# Tuning a nanobody against a DUF982 protein

The target is a DUF982 domain-containing protein from Hyphomicrobiales, or possibly one domain of it: MSKRYHERWKRPVTVQLPSHGMQIVGSTHDAAECLMELWLPKDTSRAYDEALRVCLAVYDGEEPPEAARSAFVAAAAAAAIPYDQ

The starting binder is a nanobody of 119 residues: QVQLQESGGGLVQAGGSLRLSCAASGTIFDINVMGWYRQAPGKQREWVAGITRSGFTIYADFVKGRFTISRDNAKNTVFLQMNSLKPEDTAVYYCNRMTPFGRPSPGPWGKGTQVTVSS

The predicted pose of the binder on its target:
């Protein structure tokens, strides 16, 4: 819905996913794809759920893109995924 | 190797309720957000609701408050409780893994379950 869903973050986040290797995540859209298509199995953390919620909120125009970046980093941290922010 | 079996549809009058079920097999249930979609005749399939493995739920704007998605991870089953049904809810309902917003759903799809709401 929101055009800001694809807006590039000021700095991308790089994550090292167990099954998909290094991913460069530069937008809310990239973060949502990573969380929904590439993420480690059976993640039940609240940080994962929050990152997904914020990505949807950006899509709906209710949150700024940088909020999705922050939530995505928190999800990576909670899952013990190596990242460079 | 993923099998999706939707059930629980039927004919109800406006204002009525239905509970849909989806039995999923294979690895789809292990790592993905699960969702419900619907397709009315002559229209594109549209997202209805999604749920994470921990039970966090998300809904399309048009159904929030009337429908409740839930899942039973031990039984690999997803449910959609549909209340206050309207004629515009008439569609075939499908479950699948949820894809990122703005992306086409990937398939494969089950046969779906028909929901018909009479005025």
């Amino acid at each position: 819905m929101s055009k800001r869903y694809h807006e590039r973050w000021k700095r991308p986040v790089t994550v090292q996913l167990p099954s998909h290797g290094m991913q460069i995540v530069g937008s809310t859209h990239d973060a949502a794809e990573c969380l929904m298509e590439l993420w480690l199995p059976k993640d039940t953390s609240r940080a994962y759920d929050e990152a997904l919620r914020v990505c949807l909120a950006v899509y709906d125009g209710e949150e700024p893109p940088e909020a999705a970046r922050s939530a995505f980093v928190a999800a990576a941290a909670a899952a013990a995924i190596p990242y460079d922010q | 190797q993923v099998q999706l079996q939707e059930s629980g549809g039927g004919l109800v009058q406006a204002g009525g309720s239905l509970r849909l079920s989806c039995a999923a097999s294979g690895t789809i249930f292990d790592i993905n957000v699960m969702g419900w979609y619907r397709q009315a005749p002559g229209k594109q399939r549209e997202w209805v609701a999604g749920i994470t493995r921990s039970g966090f739920t998300i809904y399309a704007d048009f159904v929030k408050g009337r429908f409740t998605i839930s899942r039973d991870n031990a039984k690999n089953t997803v449910f959609l409780q549909m209340n206050s049904l309207k004629p515009e809810d008439t569609a075939v309902y499908y479950c699948n893994r949820m894809t990122p917003f703005g992306r086409p759903s990937p398939g494969p799809w089950g046969k779906g379950t028909q929901v018909t709401v009479s005025s």

The site on the target spans two helical stretches, one carrying E33, M36 and E37 and the other running from Y48 to D60, along with loop residues that include Y5 and K42 to S45. It mixes acidic side chains with hydrophobic and basic ones.

Every structure and binding outcome here comes from computation, not measurement. Each candidate is one mutation of the incumbent, the best design so far, and is compared with it. Residues are numbered sequentially along each chain, not by an antibody scheme.

## 1. F101L

In the binder's CDR3, F101 rests against target L56 and Y59. F101L leaves the nanobody a much weaker binder in prediction, so the starting design remains the incumbent. The model cannot place this candidate reliably. Leucine is hydrophobic too, so the loss suggests that the ring's size or flat shape matters.

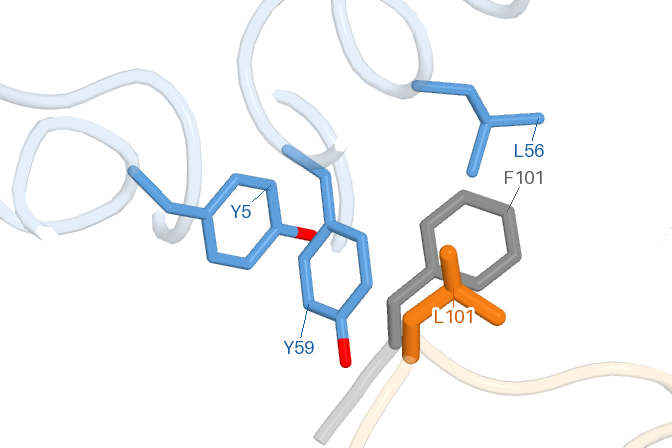
F101L beside target Y5, L56 and Y59, with the old side chain in gray, the new one in orange and target residues in blue. These views use one predicted model apiece and draw its polar contacts as dashes; the text follows the consensus of the predictions, so the two can differ.

## 2. F101I

This candidate puts a β-branched side chain in place of the same ring beside target L56 and Y59. With F101I, the nanobody may well bind less avidly, the prediction says, and the mutation is dropped. No dependable pose emerges. Isoleucine probably cannot reproduce the broad face of phenylalanine.

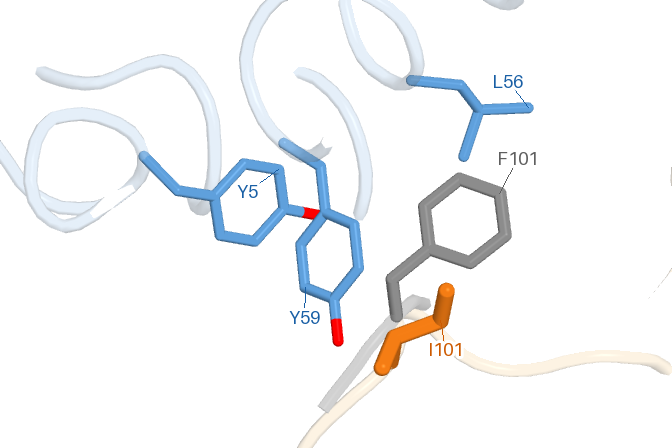
F101I with target Y5, L56 and Y59.

## 3. F56L

In CDR2, binder F56 lies against target D49 and R53. For F56L, predicted binding is far lower, and the incumbent stands. The candidate's placement is uncertain, so its contacts cannot be read. An aromatic ring can lie flat along an arginine side chain, which leucine would plausibly do less well.

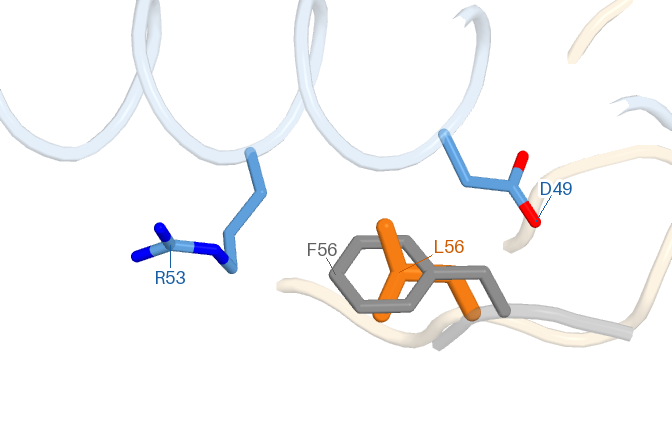
F56L with target D49 and R53.

## 4. F101D

Here a short, acidic side chain replaces the binder ring that touches target L56 and Y59. F101D is predicted to make a weaker binder and is set aside. Again the model settles on no convincing arrangement. Aspartate offers little nonpolar surface, and burying its charge against these neighbors would likely be costly.

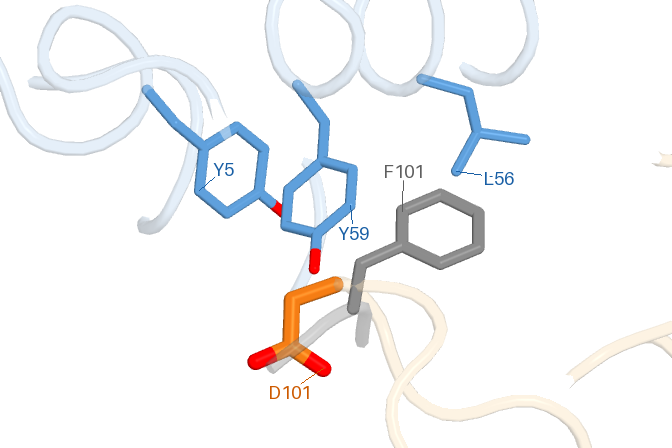
F101D with target Y5, L56 and Y59.

## 5. S54H

Binder S54, in CDR2, touches target T44 and hydrogen-bonds to D49. With S54H, the nanobody is expected to bind about as before, so the incumbent keeps its place.

Histidine gives up the hydrogen bond and lies against target T44 and S45. Elsewhere, binder N32 gains a hydrogen bond to the backbone of target W39, binder R103 gains a salt bridge to E37, and binder R53 moves from K42 to P41. The gains and losses seem to balance.

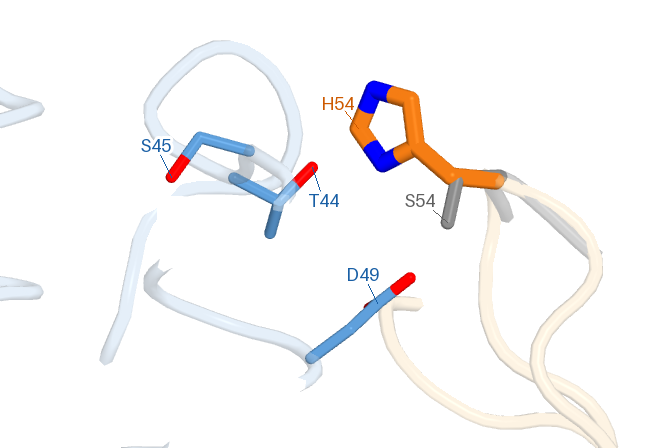
S54H with target T44, S45 and D49.

## 6. T52N

Binder T52, also in CDR2, sits against target D49 and hydrogen-bonds to it. For T52N, computed binding is much lower, and threonine stays. No trustworthy pose is available to explain why. Asparagine can also donate a hydrogen bond, so the difficulty may lie in losing threonine's compact, branched shape.

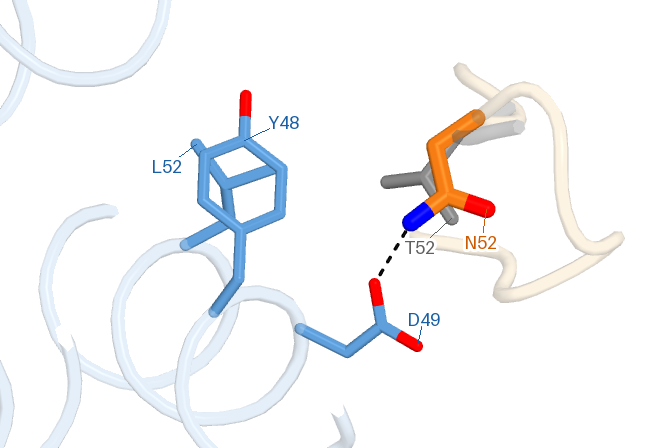
T52N with target Y48, D49 and L52.

## 7. F56V

Valine replaces the binder ring that lies on target D49 and R53. F56V yields a far weaker binder in the model and is not kept. The complex is too uncertain to inspect, but valine is even smaller than leucine and presumably leaves more of this surface uncovered.

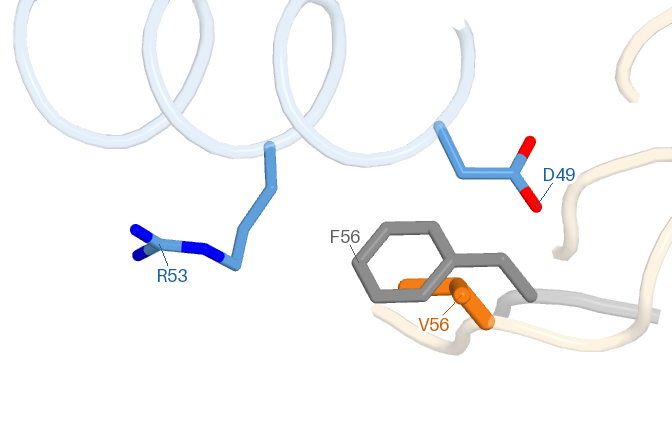
F56V with target D49 and R53.

## 8. I31V

In CDR1, binder I31 only grazes target P41. With I31V, the nanobody is predicted to bind more avidly, and this candidate becomes the incumbent.

Valine makes the same marginal contact. The differences appear elsewhere: binder R53 hydrogen-bonds to the backbone of target P41, and binder F101 now reaches target Y5. Removing one carbon may let the loops settle more closely, though the local contact does not explain the gain.

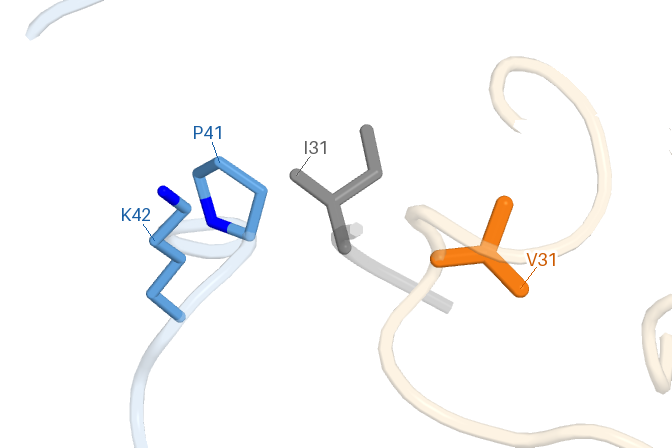
I31V with target P41 and K42.

## 9. F56D

On the incumbent that now carries V31, aspartate replaces binder F56 next to target D49 and R53. For F56D, modelled binding is far lower, and the ring stays.

The aspartate forms a salt bridge with target R53, but it also presses against the like-charged D49. Repulsion probably offsets the bridge, and, as with leucine and valine, the aromatic surface is gone. A charge has to suit all of its neighbors.

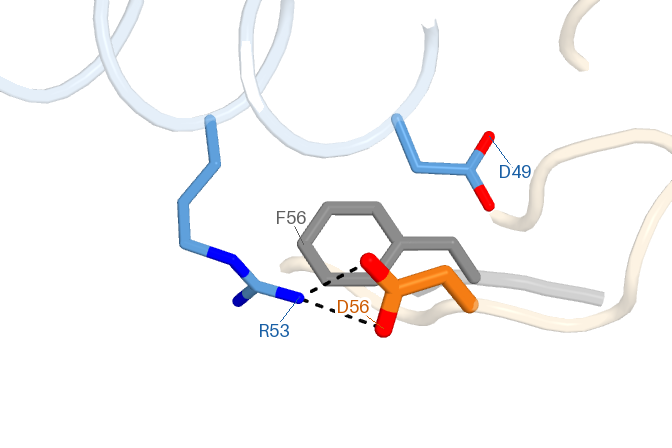
F56D with target D49 and R53.

## 10. F101I

This mutation returns in the V31 background, where binder F101 touches target Y5, L56 and Y59. F101I leaves the nanobody a weaker predicted binder, and the incumbent holds. Isoleucine keeps only the contact with Y59, which supports the idea that it takes the larger ring to span this patch.

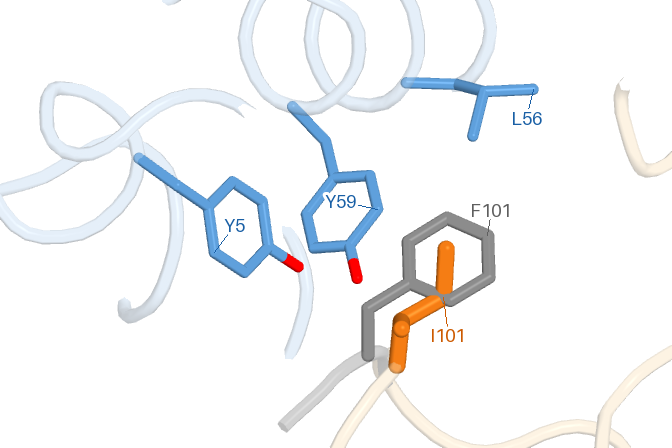
F101I with target Y5, L56 and Y59.

## 11. R97G

Binder R97, in CDR3, forms a salt bridge with target E37. With R97G, the nanobody is expected to bind far less avidly, so arginine is retained. The model finds no reliable way to seat the candidate. Glycine removes the charge partner for E37 and may also loosen the base of the loop, and this mutation cannot separate the two effects.

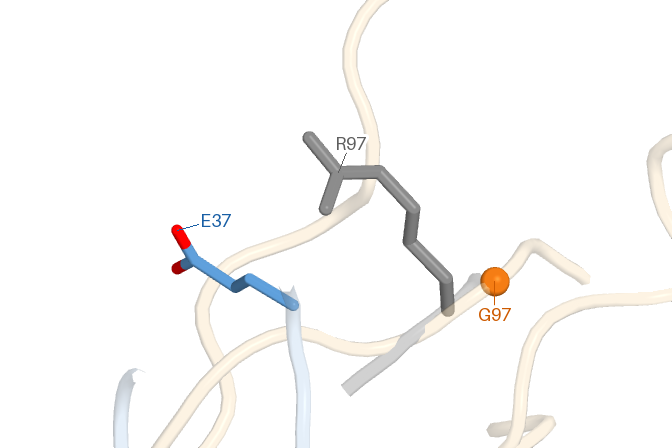
R97G with target E37.

## 12. F29Y

Binder F29, in CDR1, makes no consistent contact with the target. For F29Y, predicted binding is higher, and the new incumbent carries both Y29 and V31. Tyrosine makes no lasting contact either, so the interface does not explain the result. The added hydroxyl might influence the shape of CDR1.

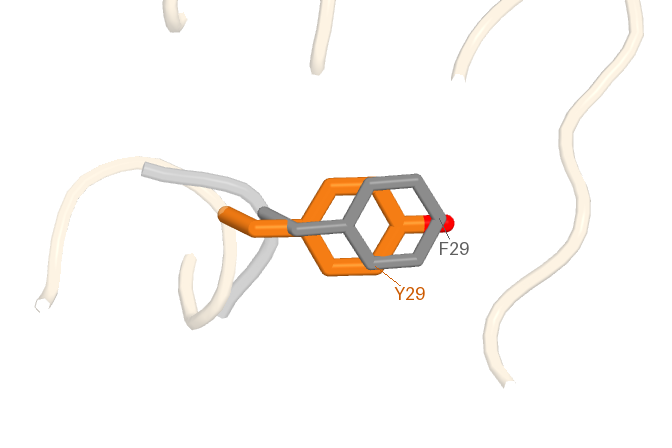
F29Y, with no target residue close enough to be drawn.

## 13. N32G

Binder N32, in CDR1, hydrogen-bonds to the backbone of target L40 and P41 and leans on P41 and Y48. N32G is computed to make a much weaker binder and is discarded.

Glycine has no stable hold on the target. Binder D30 gains a backbone hydrogen bond with target K42, but binder W47 and I58 lose contact with target L56 and L52, respectively. An emptied position and a more flexible loop probably both contribute.

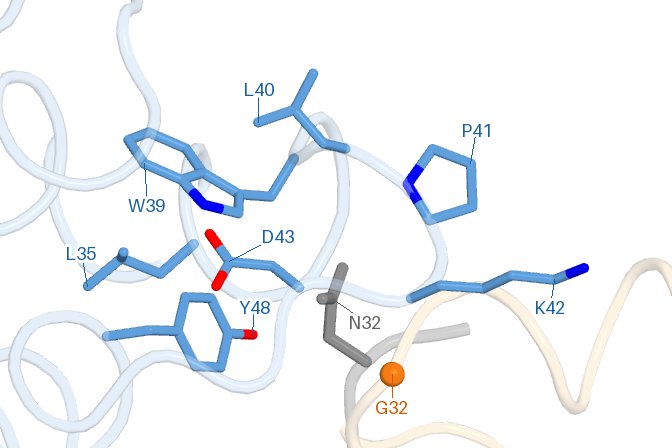
N32G with target L35, W39, L40, P41, K42, D43 and Y48.

## 14. F56V

Valine is tried again at binder F56, beside target D49 and R53, now with Y29 and V31 present. With F56V, the model expects far less avid binding, and the incumbent is unchanged.

Valine touches D49 but no longer reaches target R53. Binder S54 loses target T44, and binder P100 takes over from F101 against target M36. The result fits a need for a large, flat side chain at position 56.

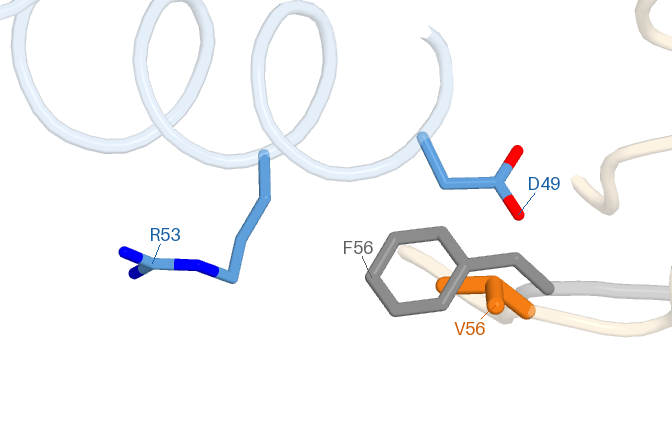
F56V with target D49 and R53.

## 15. T52R

A long, basic side chain replaces binder T52, which touches and hydrogen-bonds to target D49. For T52R, computed binding is lower, and the mutation is not carried forward.

Arginine forms a salt bridge with D49, hydrogen-bonds to the backbone of target D43, and lies along Y48 and L52. Meanwhile, binder N32 switches its backbone hydrogen bonding from target L40 to L35 and W39, and stops resting on P41 and Y48. The bulk seems to displace CDR1, at a cost the new contacts do not repay.

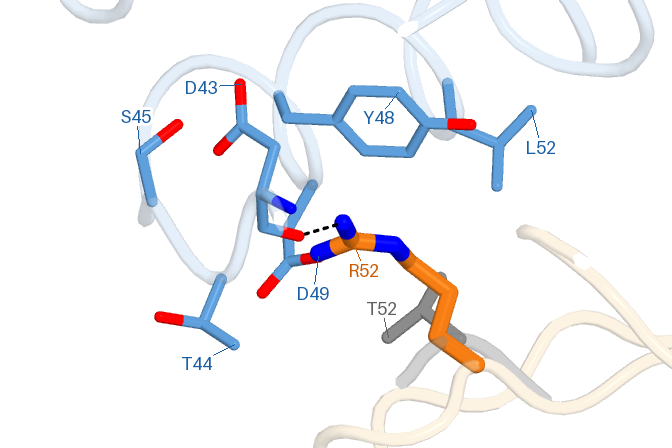
T52R with target D43, T44, S45, Y48, D49 and L52.

## 16. G102R

Binder G102, in CDR3, just brushes target Y59. G102R leaves the nanobody a far weaker binder by prediction, and glycine stays.

Arginine lies against Y59 and pairs with target D60. Binder V33 and P100 gain target M36, and F101 gains T28, but V33 loses Y48 and L52, and binder W47 loses L56. Making room for arginine probably pulls the nanobody off these hydrophobic contacts. The loop may also need glycine's backbone freedom.

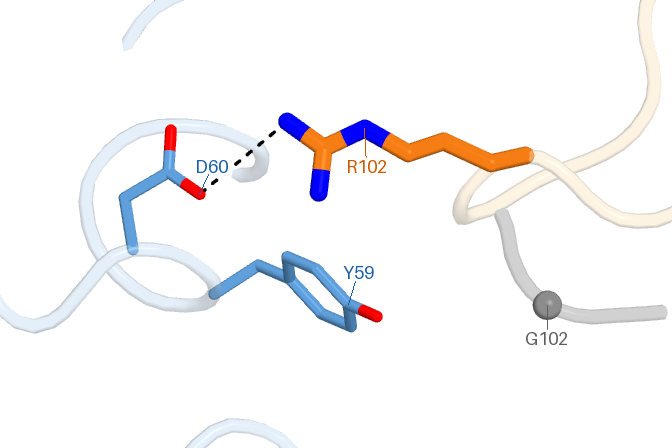
G102R with target Y59 and D60, the old binder laid onto the new pose.

## 17. N32L

Leucine is close to asparagine in size but lacks the amide with which binder N32 bonds to the target backbone while touching P41 and Y48. With N32L, predicted binding is much less avid, and the incumbent stands.

Leucine contacts target M36, W39 and P41, but loses the hydrogen bonds and Y48. Binder V33 also leaves Y48, and binder F101 leaves M36. As with glycine, losing the hold on Y48 may be part of the cost.

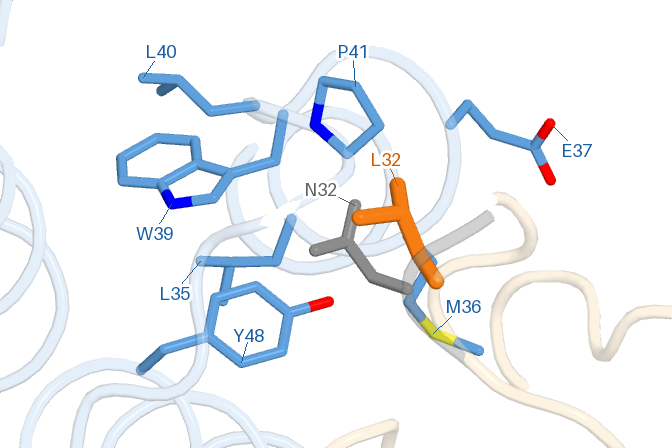
N32L with target L35, M36, E37, W39, L40, P41 and Y48.

## 18. N32P

Proline restricts the backbone and has no side-chain amide to match the bonds from binder N32 to target L40 and P41. For N32P, modelled binding is higher, and the mutation joins Y29 and V31 in the incumbent.

The nanobody shifts on the target, with proline resting on Y48. Binder V33 trades Y48 for M36, and binder R53 gains a salt bridge with target D49 and a hydrogen bond to the backbone of D43. Binder W47 loses L56, and T52 loses its hydrogen bond to D49.

The asparagine's hydrogen bonds therefore appear dispensable in this pose. Unlike glycine and leucine, proline keeps Y48, and it may stiffen CDR1 in a favorable shape.

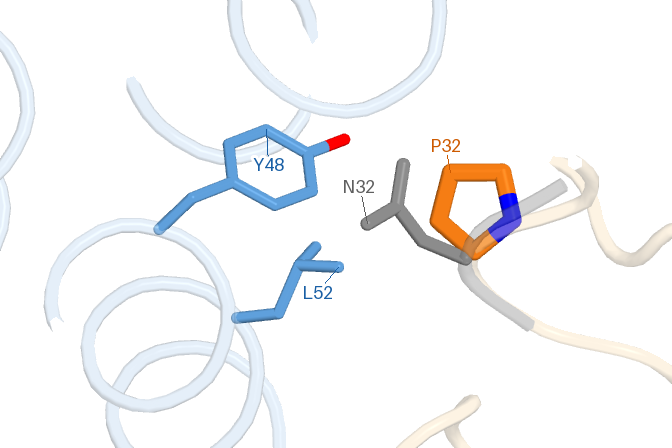
N32P with target Y48 and L52, the old binder laid onto the new pose.

## 19. R103G

Binder R103, in CDR3, lies against target E33 and E37 and forms a salt bridge with E33. R103G leaves the nanobody about as good a binder in prediction, so the incumbent stays. Glycine makes no persistent contact. The lost bridge apparently adds little, perhaps because water competes for these charges, whereas the same substitution at binder R97 is very costly in the model.

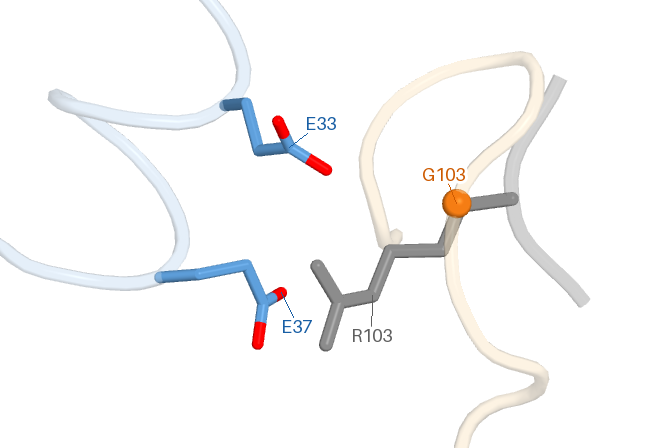
R103G with target E33 and E37.

## The final design

The best design is candidate 18, which carries F29Y, I31V and N32P, all in CDR1. It is predicted to bind far better than the starting nanobody, and its interface is modelled with confidence.

Its sequence is: QVQLQESGGGLVQAGGSLRLSCAASGTIYDVPVMGWYRQAPGKQREWVAGITRSGFTIYADFVKGRFTISRDNAKNTVFLQMNSLKPEDTAVYYCNRMTPFGRPSPGPWGKGTQVTVSS

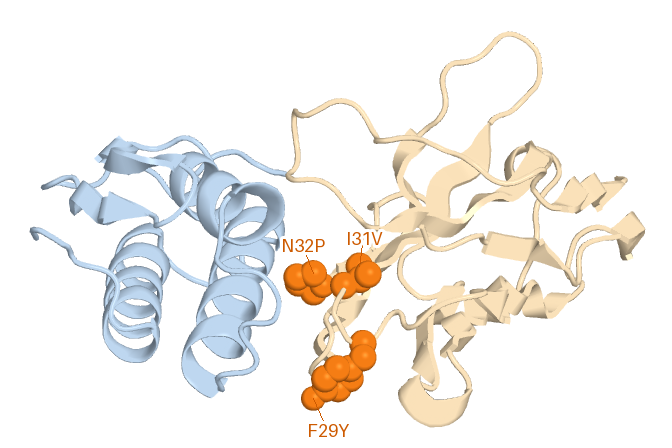
The whole final complex, with the target in pale blue, the binder in pale orange and the side chains that differ from the start as orange spheres.

## What this target wants from a binder

The predictions favor aromatic rings at binder positions 56 and 101. In the final model, F56 covers target R53, L56 and A57, while F101 spans target Y5, L56 and Y59. Every aliphatic or acidic replacement tried at either position lowers predicted binding. Further nonpolar contact comes from binder V33 on target M36 and L52, I58 on L56, and P100 on M36.

Basic residues meet the target's acids: binder R97 pairs with E37, R53 with D49, framework K64 with D60, and R103 with E33. Of the two tested, R97 appears important and R103 expendable. Position 54 accepts either serine or histidine.

In CDR1, the predictions favor tyrosine at 29, valine at 31 and a proline at 32 that rests on target Y48, with the first two seemingly acting indirectly. They also favor keeping compact residues at T52 and G102, and avoiding glycine or leucine at 32, an acid beside target D49, and bulky side chains that gain a salt bridge by disturbing the surrounding fit.